Designing a nanobody against an Aeropyrum camini thioredoxin

The target is the thiol-disulfide isomerase and thioredoxin of Aeropyrum camini, possibly just one domain of it: MDGRMTKIVTAKDVKDVLRELDSSKKVVIDFWSPYCKPCEIIDKILLQLIESGECKDMTIIKVNAVETPEAILTFSVLGLPTLILYEDGKEKARFYGAKDVEEIKEMLKC

The starting nanobody, numbered sequentially along its chain, is: EVQLQASGGGLVQAGGSLRLSCAASRSLFRSFLNGWYRQAPGKQRELVASITIGGTALYPDSVKGRFAISRDNAENTVYLQMNSLKPEDTAVYYCNTLADGSRFFWGQGTQVTVSS

The predicted pose of the binder on its target:
């Protein structure tokens, strides 16, 4: 799997998220909105960790809560930003609120 | 603690109309996204309308053209106008808000019953 890298997917609906949970071994769901300033920080940290190679072999699914409000119900999201780690289709961890780079690396097992 | 209260439900004949209101118990936050949801007996809660602070509204196909969400920024109140009601619209209706860009608050529900 030498060509495998972390990919970023933007969900258009809840079905997109569920499909990735079924097809990918390690998935991070990133709940955000354009009205959420801390979400910008989280997204930048995630991108930095991917580009540096520190976080590999995962799929990051970005879910815009304004465009896909049903996902808030499906995943019981209480606020933004929320990151949820799934491995083998099972939730392993979730974090809500502002986090620094070390907290995110620890959560994602990077 | 901030709570939202949905009101305006009741019993109505098919083809009729109702207007629901959603008001905060305290109005000390900016609402960036408001939603109306419903839950029929034995079913999961589902979205029926949402509106952004900028006025962009979204509706699922099941209610599009029949329901209209609006907000009164001065009163910090959100409305759901429901027209051409059908028995399948019978449910408890809930509202929520995305407060200050980061927190979701949910309201107590209001029952809507549509008789055939």
């Amino acid at each position: 799997m030498d060509g495998r890298m972390t990919k970023i997917v933007t969900a258009k609906d809840v079905k997109d998220v569920l499909r990735e949970l079924d097809s990918s071994k390690k998935v991070v769901i990133d709940f955000w909105s354009p009205y959420c300033k801390p979400c910008e920080i989280i997204d930048k940290i995630l991108l930095q960790l991917i580009e540096s190679g520190e976080c590999k072999d995962m799929t990051i699914i970005k879910v815009n809560a304004v465009e896909t409000p049903e996902a808030i119900l499906t995943f019981s999201v209480l606020g933004l930003p929320t990151l949820i780690l799934y491995e083998d289709g099972k939730e392993k961890a979730r974090f809500y609120g502002a986090k620094d780079v070390e907290e995110i690396k620890e959560m994602l097992k990077c | 603690e901030v709570q939202l209260q949905a009101s305006g439900g009741g019993l109505v004949q098919a083809g009729g109309s109702l207007r629901l209101s959603c008001a905060a118990s305290r109005s000390l936050f900016r609402s960036f996204l408001n939603g109306w949801y419903r839950q029929a007996p034995g079913k999961q809660r589902e979205l029926v309308a949402s509106i952004t602070i900028g006025g962009t509204a979204l509706y699922p196909d099941s209610v599009k053209g029949r329901f209209a969400i609006s907000r009164d920024n001065a009163e910090n109140t959100v409305y759901l106008q429901m027209n051409s009601l059908k028995p399948e619209d019978t449910a408890v209706y809930y509202c929520n808000t995305l407060a200050d860009g980061s927190r979701f608050f949910w309201g107590q529900g209001t029952q809507v019953t549509v008789s055939s």

None of these designs has been made or assayed, so every structure and outcome is a prediction.

Round 1 makes two changes in the binder's CDR3, G101L and S102Y, and predicted binding is sharply reduced. Gly101 sits just at the edge of target Leu80, while Ser102 rests against that leucine and shares a backbone hydrogen bond with it. The variant cannot be placed reliably on the target. The added bulk may crowd this close approach, though either change could be responsible.

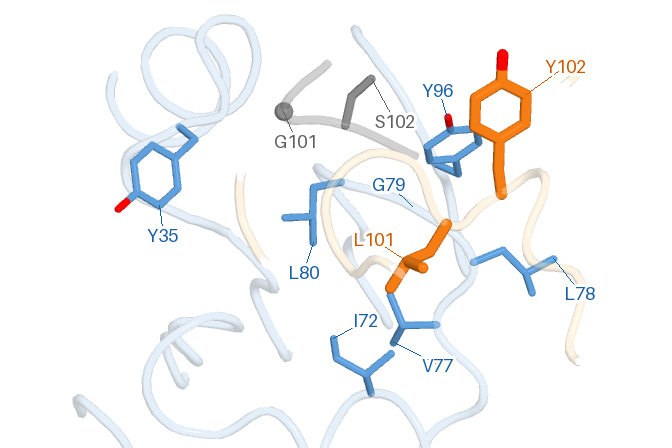
G101L and S102Y are overlaid on the parent's pose near target Leu80, with old side chains gray, new ones orange and target residues blue. Throughout, dashed lines are the polar contacts of just the one model drawn; the text goes by what most predictions agree on, which may be fewer bonds.

Round 2 pairs L33R in CDR1 with L58A in CDR2, and the modelled interface deteriorates badly. Leu33 lies against target Val66, and Leu58 grazes Val66 and Glu67. Putting a charge beside the valine while trimming the other leucine plausibly spoils a hydrophobic contact, and no dependable binding arrangement emerges.

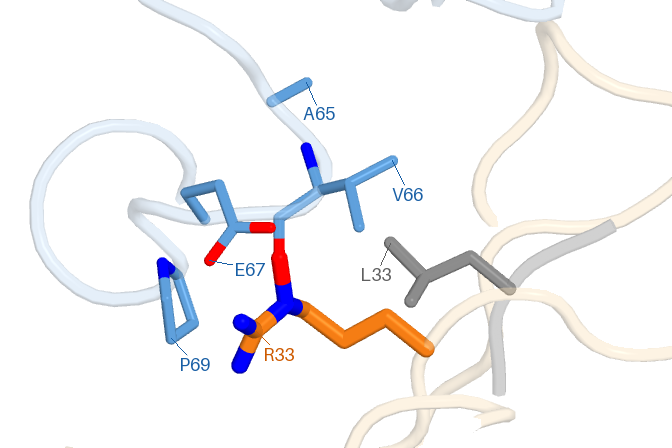
L33R is shown with target Ala65, Val66, Glu67 and Pro69.

With S50Y and S102D in round 3, predicted binding is again greatly reduced. Ser50, in CDR2, just reaches target Pro69 and may have no room to grow into a ring. Aspartate at binder position 102 would bring a charge up against the nonpolar target Leu80. Where the variant sits is uncertain, so both explanations are tentative.

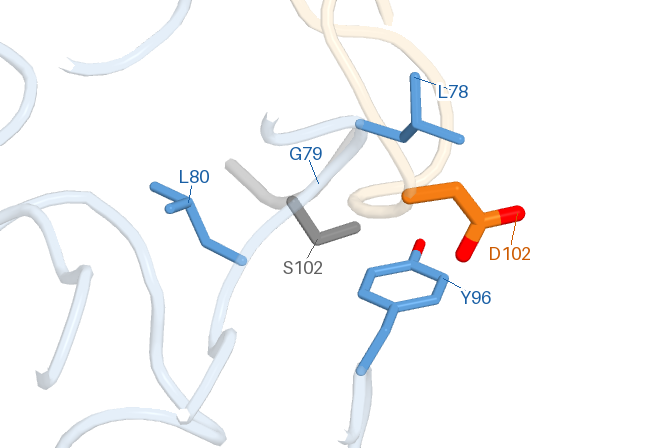
S102D is superimposed on the parent's pose beside target Leu78, Gly79, Leu80 and Tyr96.

Round 4 introduces T52F and R103L, and the modelled interface deteriorates severely. Both original residues are peripheral: Thr52 in CDR2 brushes target Tyr35 and Val66, and Arg103 in CDR3 brushes Leu78, Gly79 and Tyr96. Such light contacts do not explain why the variant has no credible docked position.

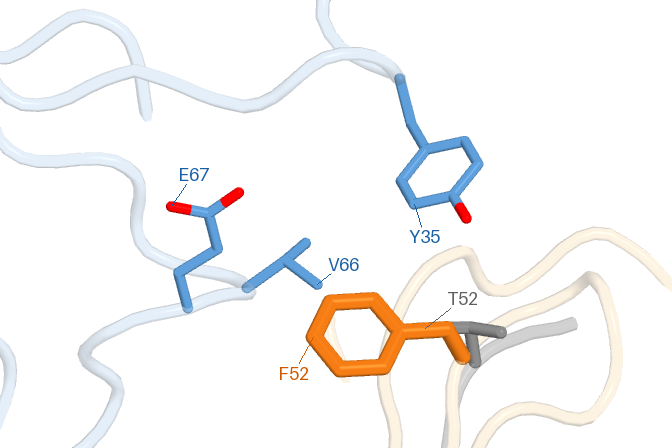
T52F is laid onto the parent's pose near target Tyr35, Val66 and Glu67.

Round 5 tests S102L alone, and predicted binding is improved. Leucine keeps the backbone hydrogen bond to target Leu80, while its packing shifts from that residue to target Pro38. The likely benefit is a hydrophobic side chain long enough to meet the proline ring, which is beyond the reach of serine. This variant becomes the parent sequence.

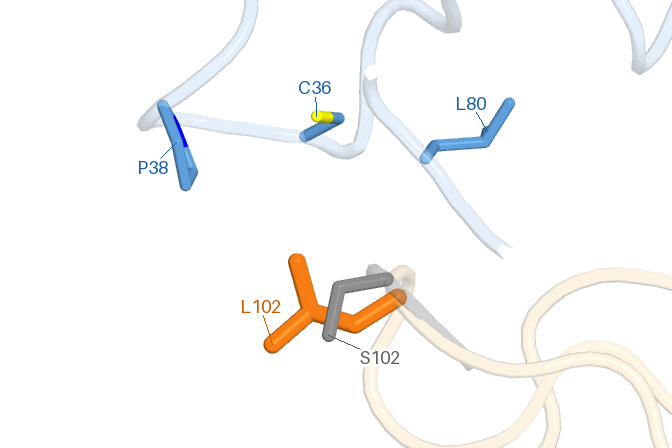
S102L is shown with target Cys36, Pro38 and Leu80.

In round 6, S50F causes the modelled interface to deteriorate markedly. The serine's light touch on target Pro69 gives way to a complex that cannot be modelled with confidence. Together with the tyrosine in round 3, this single change suggests that the site is too tight for an aromatic ring.

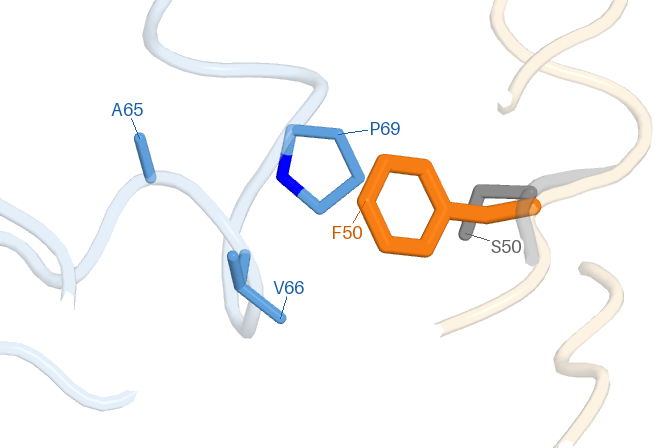
S50F is overlaid on the parent's pose beside target Ala65, Val66 and Pro69.

Round 7 combines F32M, L98M and R103Y, and predicted binding is much reduced. In CDR1, Met32 meets target Tyr35 as phenylalanine does. In CDR3, Met98 turns to Tyr35 and gives up the leucine's contact with target Leu80, while Tyr103 only skims target Tyr96, which the parent's arginine leans on. Loosening these CDR3 contacts may account for the loss.

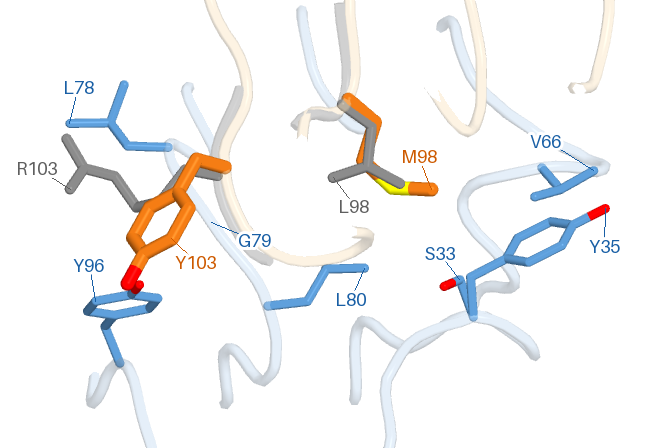
L98M and R103Y appear with target residues including Tyr35, Leu80 and Tyr96.

Round 8 brings F32R, L58V and G101W, and the modelled interface deteriorates heavily, leaving the binder's position unresolved. In the parent, Phe32 covers target Tyr35, Leu58 lies along Glu67 and Pro69, and Gly101 skirts Ser33, Tyr35, Cys36 and Leu80. Tryptophan could be hard to fit in the glycine's place, but its effect cannot be separated from the other two.

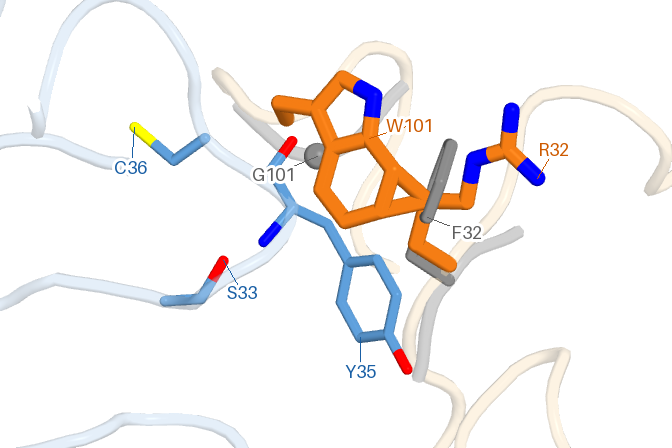
G101W and F32R are shown near target Ser33, Tyr35 and Cys36.

After F32Y and D100P in round 9, predicted binding is strongly reduced and no trustworthy complex is found. Phe32 sits against target Tyr35, which Asp100 in CDR3 only grazes. Tyrosine merely adds a hydroxyl, whereas proline restricts the backbone and might reshape the loop.

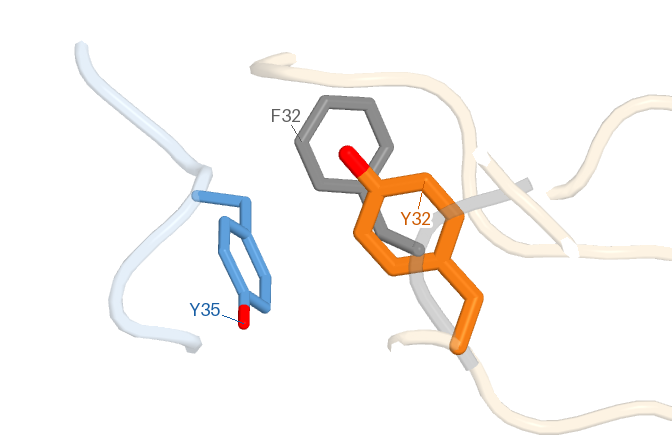
F32Y is shown beside target Tyr35.

Round 10 makes the single change D100Y, and predicted binding is reduced. The aspartate's faint contact with target Tyr35 disappears, and the tyrosine finds no lasting partner on the target. A larger side chain seems to offer nothing here.

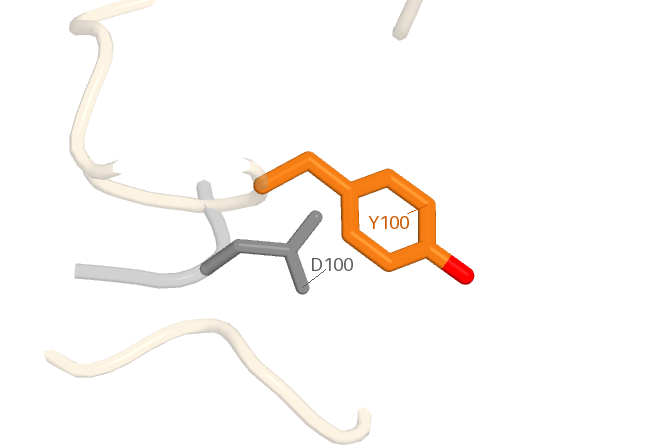
D100Y is shown with no target residue near enough to draw.

R103A, alone in round 11, makes the modelled interface deteriorate drastically. Arg103 rests against target Tyr96, and with alanine the binder has no reliable placement at all. Arginine's long chain and flat, charged tip suit an aromatic partner, although it might also support the shape of CDR3.

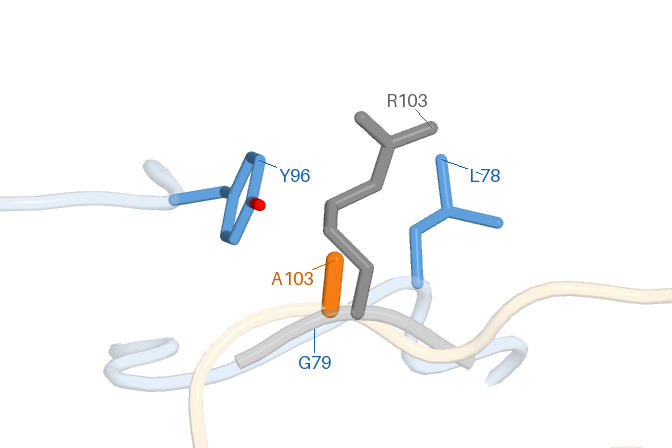
R103A is shown with target Leu78, Gly79 and Tyr96.

Round 12 joins L33R, G101D and F104Y, and predicted binding is reduced by a wide margin. Phe104 in CDR3 nestles among target Ile72 and residues Val77 to Leu80, with a backbone hydrogen bond to Leu78. The other changes put charges near target Val66 and Leu80, which may be unfavorable, but the variant's placement is too uncertain to tell.

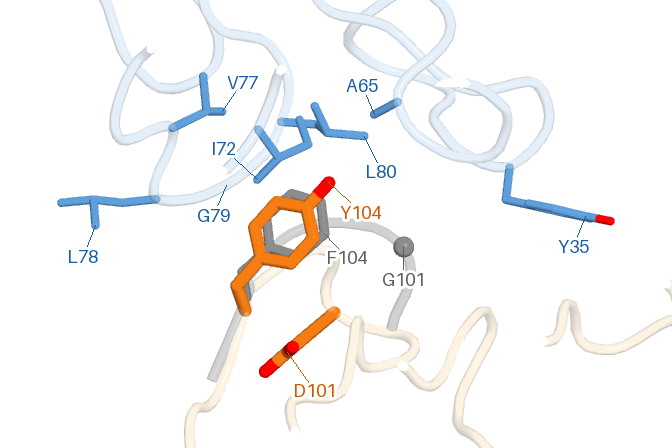
F104Y and G101D appear with target residues including Tyr35, Ile72, Leu78 and Leu80.

Round 13 tries F32L, and the modelled interface deteriorates. Leucine still meets target Tyr35, and binder Leu102 even gains contact with target Leu80, so the contacts alone do not explain the result. A ring may fit the tyrosine better than a branched chain does.

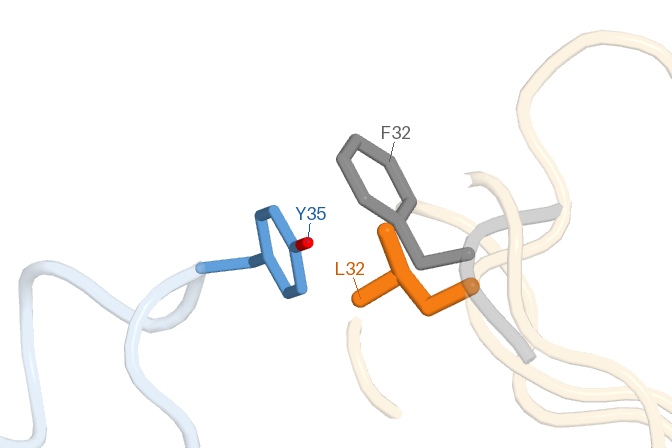
F32L is shown next to target Tyr35.

In round 14, L58K and F104Y together leave predicted binding improved. Lys58 gives up the leucine's contact with target Pro69 but forms a salt bridge with Glu67 and a hydrogen bond to its backbone. Tyr104 keeps the phenylalanine's contacts except for target Val77. Elsewhere, the backbone of binder Leu102 gains a hydrogen bond to target Tyr96, and binder Leu33 leaves target Val66. The charge pair is a plausible source of the gain, though neither change is tested alone. Both pass into the parent sequence.

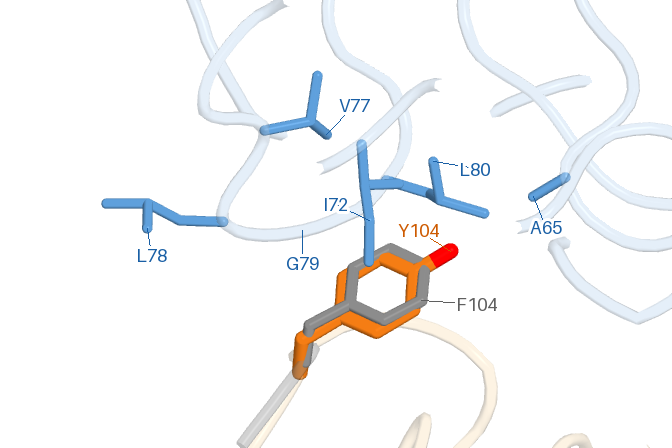
F104Y is shown among target Ala65, Ile72, Val77, Leu78, Gly79 and Leu80.

Round 15 returns to F32Y, now by itself, and predicted binding is essentially unchanged. The ring still lies against target Tyr35. The hydrogen bond to target Tyr96 moves from binder Leu102 to Gly101, Leu102 meets target Cys36 and Leu80, and binder Lys58 packs less closely with target Glu67. The parent keeps phenylalanine. This tolerance points toward D100P as the trouble in round 9, although the parent differed then.

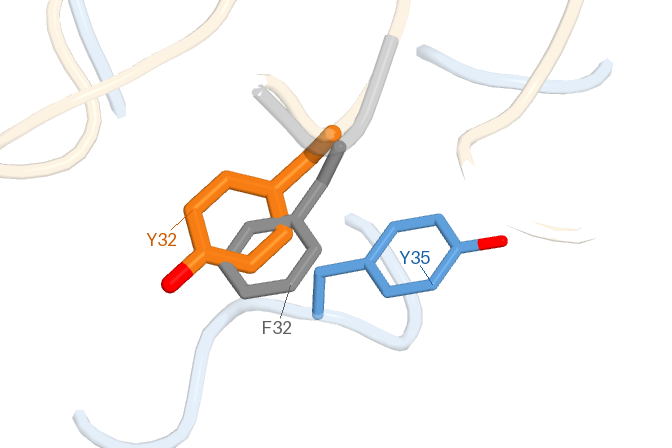
F32Y is drawn with target Tyr35.

Round 16 applies F32P, G54E and L102M, and the modelled interface improves. Pro32 maintains contact with target Tyr35. In CDR2, where glycine has no consistent partner, Glu54 both lies against that tyrosine and hydrogen bonds to it. Met102 retains target Pro38 and the backbone bond to Leu80, though not the bond to Tyr96. A fuller grip on Tyr35 may explain the gain, but the credit belongs to the set, and all three changes enter the parent sequence.

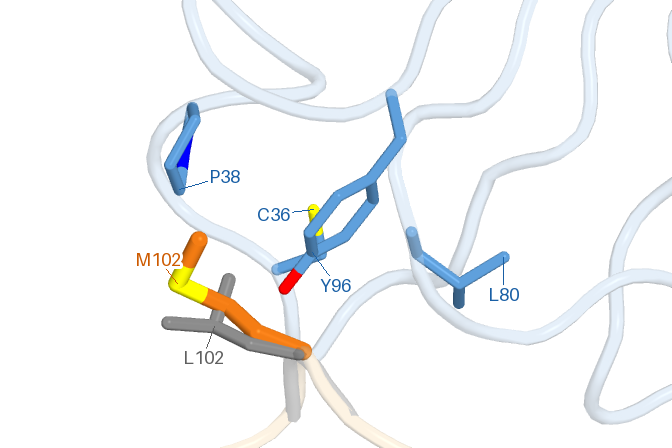
L102M is shown with target Cys36, Pro38, Leu80 and Tyr96.

With L98Y, M102V and Y104F in round 17, predicted binding is greatly reduced. Tyr98 keeps target Leu80, reaches Val66 and hydrogen bonds to Ser33, and Phe104 matches the tyrosine's contacts. However, the shorter Val102 no longer reaches target Pro38. Binder Leu33 regains target Val66, while binder Ser50 and Lys58 lose packing with target Pro69 and Glu67. The bulkier Tyr98 may be nudging the binder out of place, so added contacts need not mean a better fit.

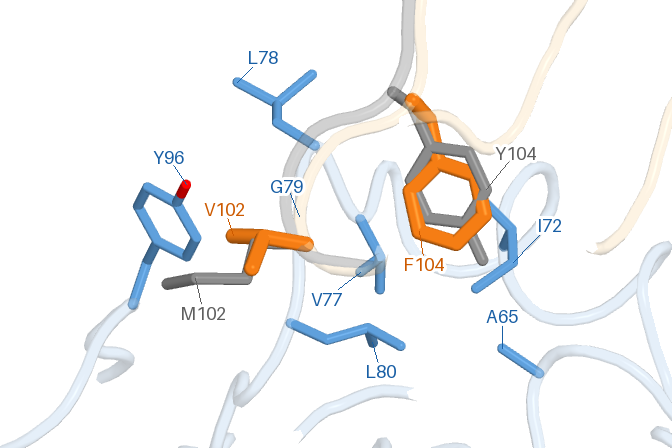
Y104F and M102V appear with target residues including Ile72, Leu78, Leu80 and Tyr96.

Round 18 makes E54Y and R103V, and the modelled interface deteriorates. Tyr54 still touches target Tyr35 but lacks the glutamate's hydrogen bond. Val103 only skims the target, as arginine does in this parent. Binder Met102 slides from target Pro38 to Cys36 and Leu80, binder Leu98 loses Leu80, and the Gly101 backbone bonds to target Tyr96. Either the missing bond to Tyr35 or the rearranged CDR3 could be the cost.

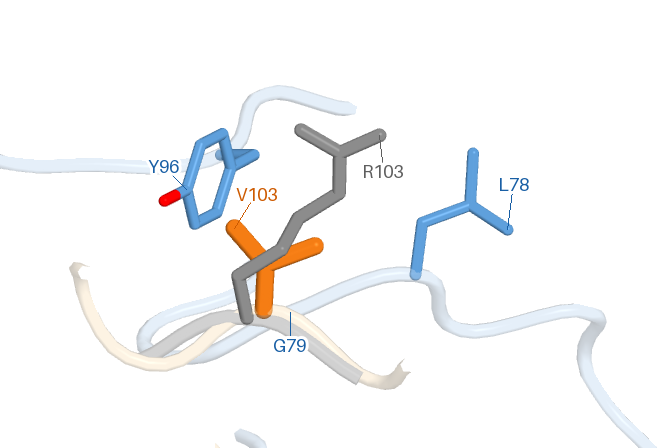
R103V is shown near target Leu78, Gly79 and Tyr96.

Round 19 pairs K58E with Y104G, and predicted binding is severely reduced, with no convincing complex. Glu58 would face target Glu67 with a like charge in place of a salt bridge. Gly104 removes the ring that rests on target Ile72, Leu78, Gly79 and Leu80. Either could plausibly undo the interface.

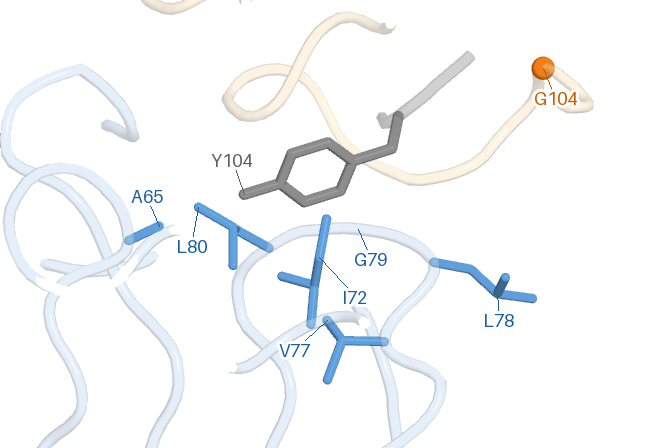
Y104G is overlaid on the parent's pose near target Ile72, Leu78, Gly79 and Leu80.

The best design overall comes from round 16 and carries F32P, G54E, L58K, S102M and F104Y. Its predicted binding is greatly improved over the start, and its interface is modelled with confidence.

Its sequence is: EVQLQASGGGLVQAGGSLRLSCAASRSLFRSPLNGWYRQAPGKQRELVASITIEGTAKYPDSVKGRFAISRDNAENTVYLQMNSLKPEDTAVYYCNTLADGMRYFWGQGTQVTVSS

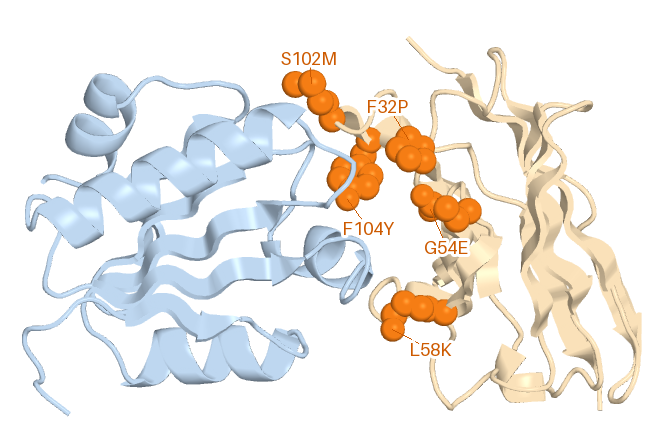
The final complex has the target in pale blue, the binder in pale orange and the changed side chains as orange spheres.

The predictions favor a CDR3 that forms backbone hydrogen bonds with target Leu78 and Leu80. It carries an aromatic ring at position 104, leucine at 98, and leucine or methionine at 102 to reach target Pro38. The binder's framework adds Tyr37, Arg45 and Trp106 around target Leu73, and Leu47 against Pro69, though none of these is varied. Target Tyr35 is well served by a ring or proline at binder position 32, together with Ile53 and a hydrogen-bonding Glu54, and target Glu67 by lysine at 58.

The predictions disfavor an aromatic ring at binder position 50, leucine at 32, tyrosine at 100 and alanine at 103. Every other replacement of Arg103 also comes with reduced predicted binding, as does every replacement of Leu33, Leu98 or Gly101. Those are tested only alongside other changes, so keeping the original residues is the cautious choice.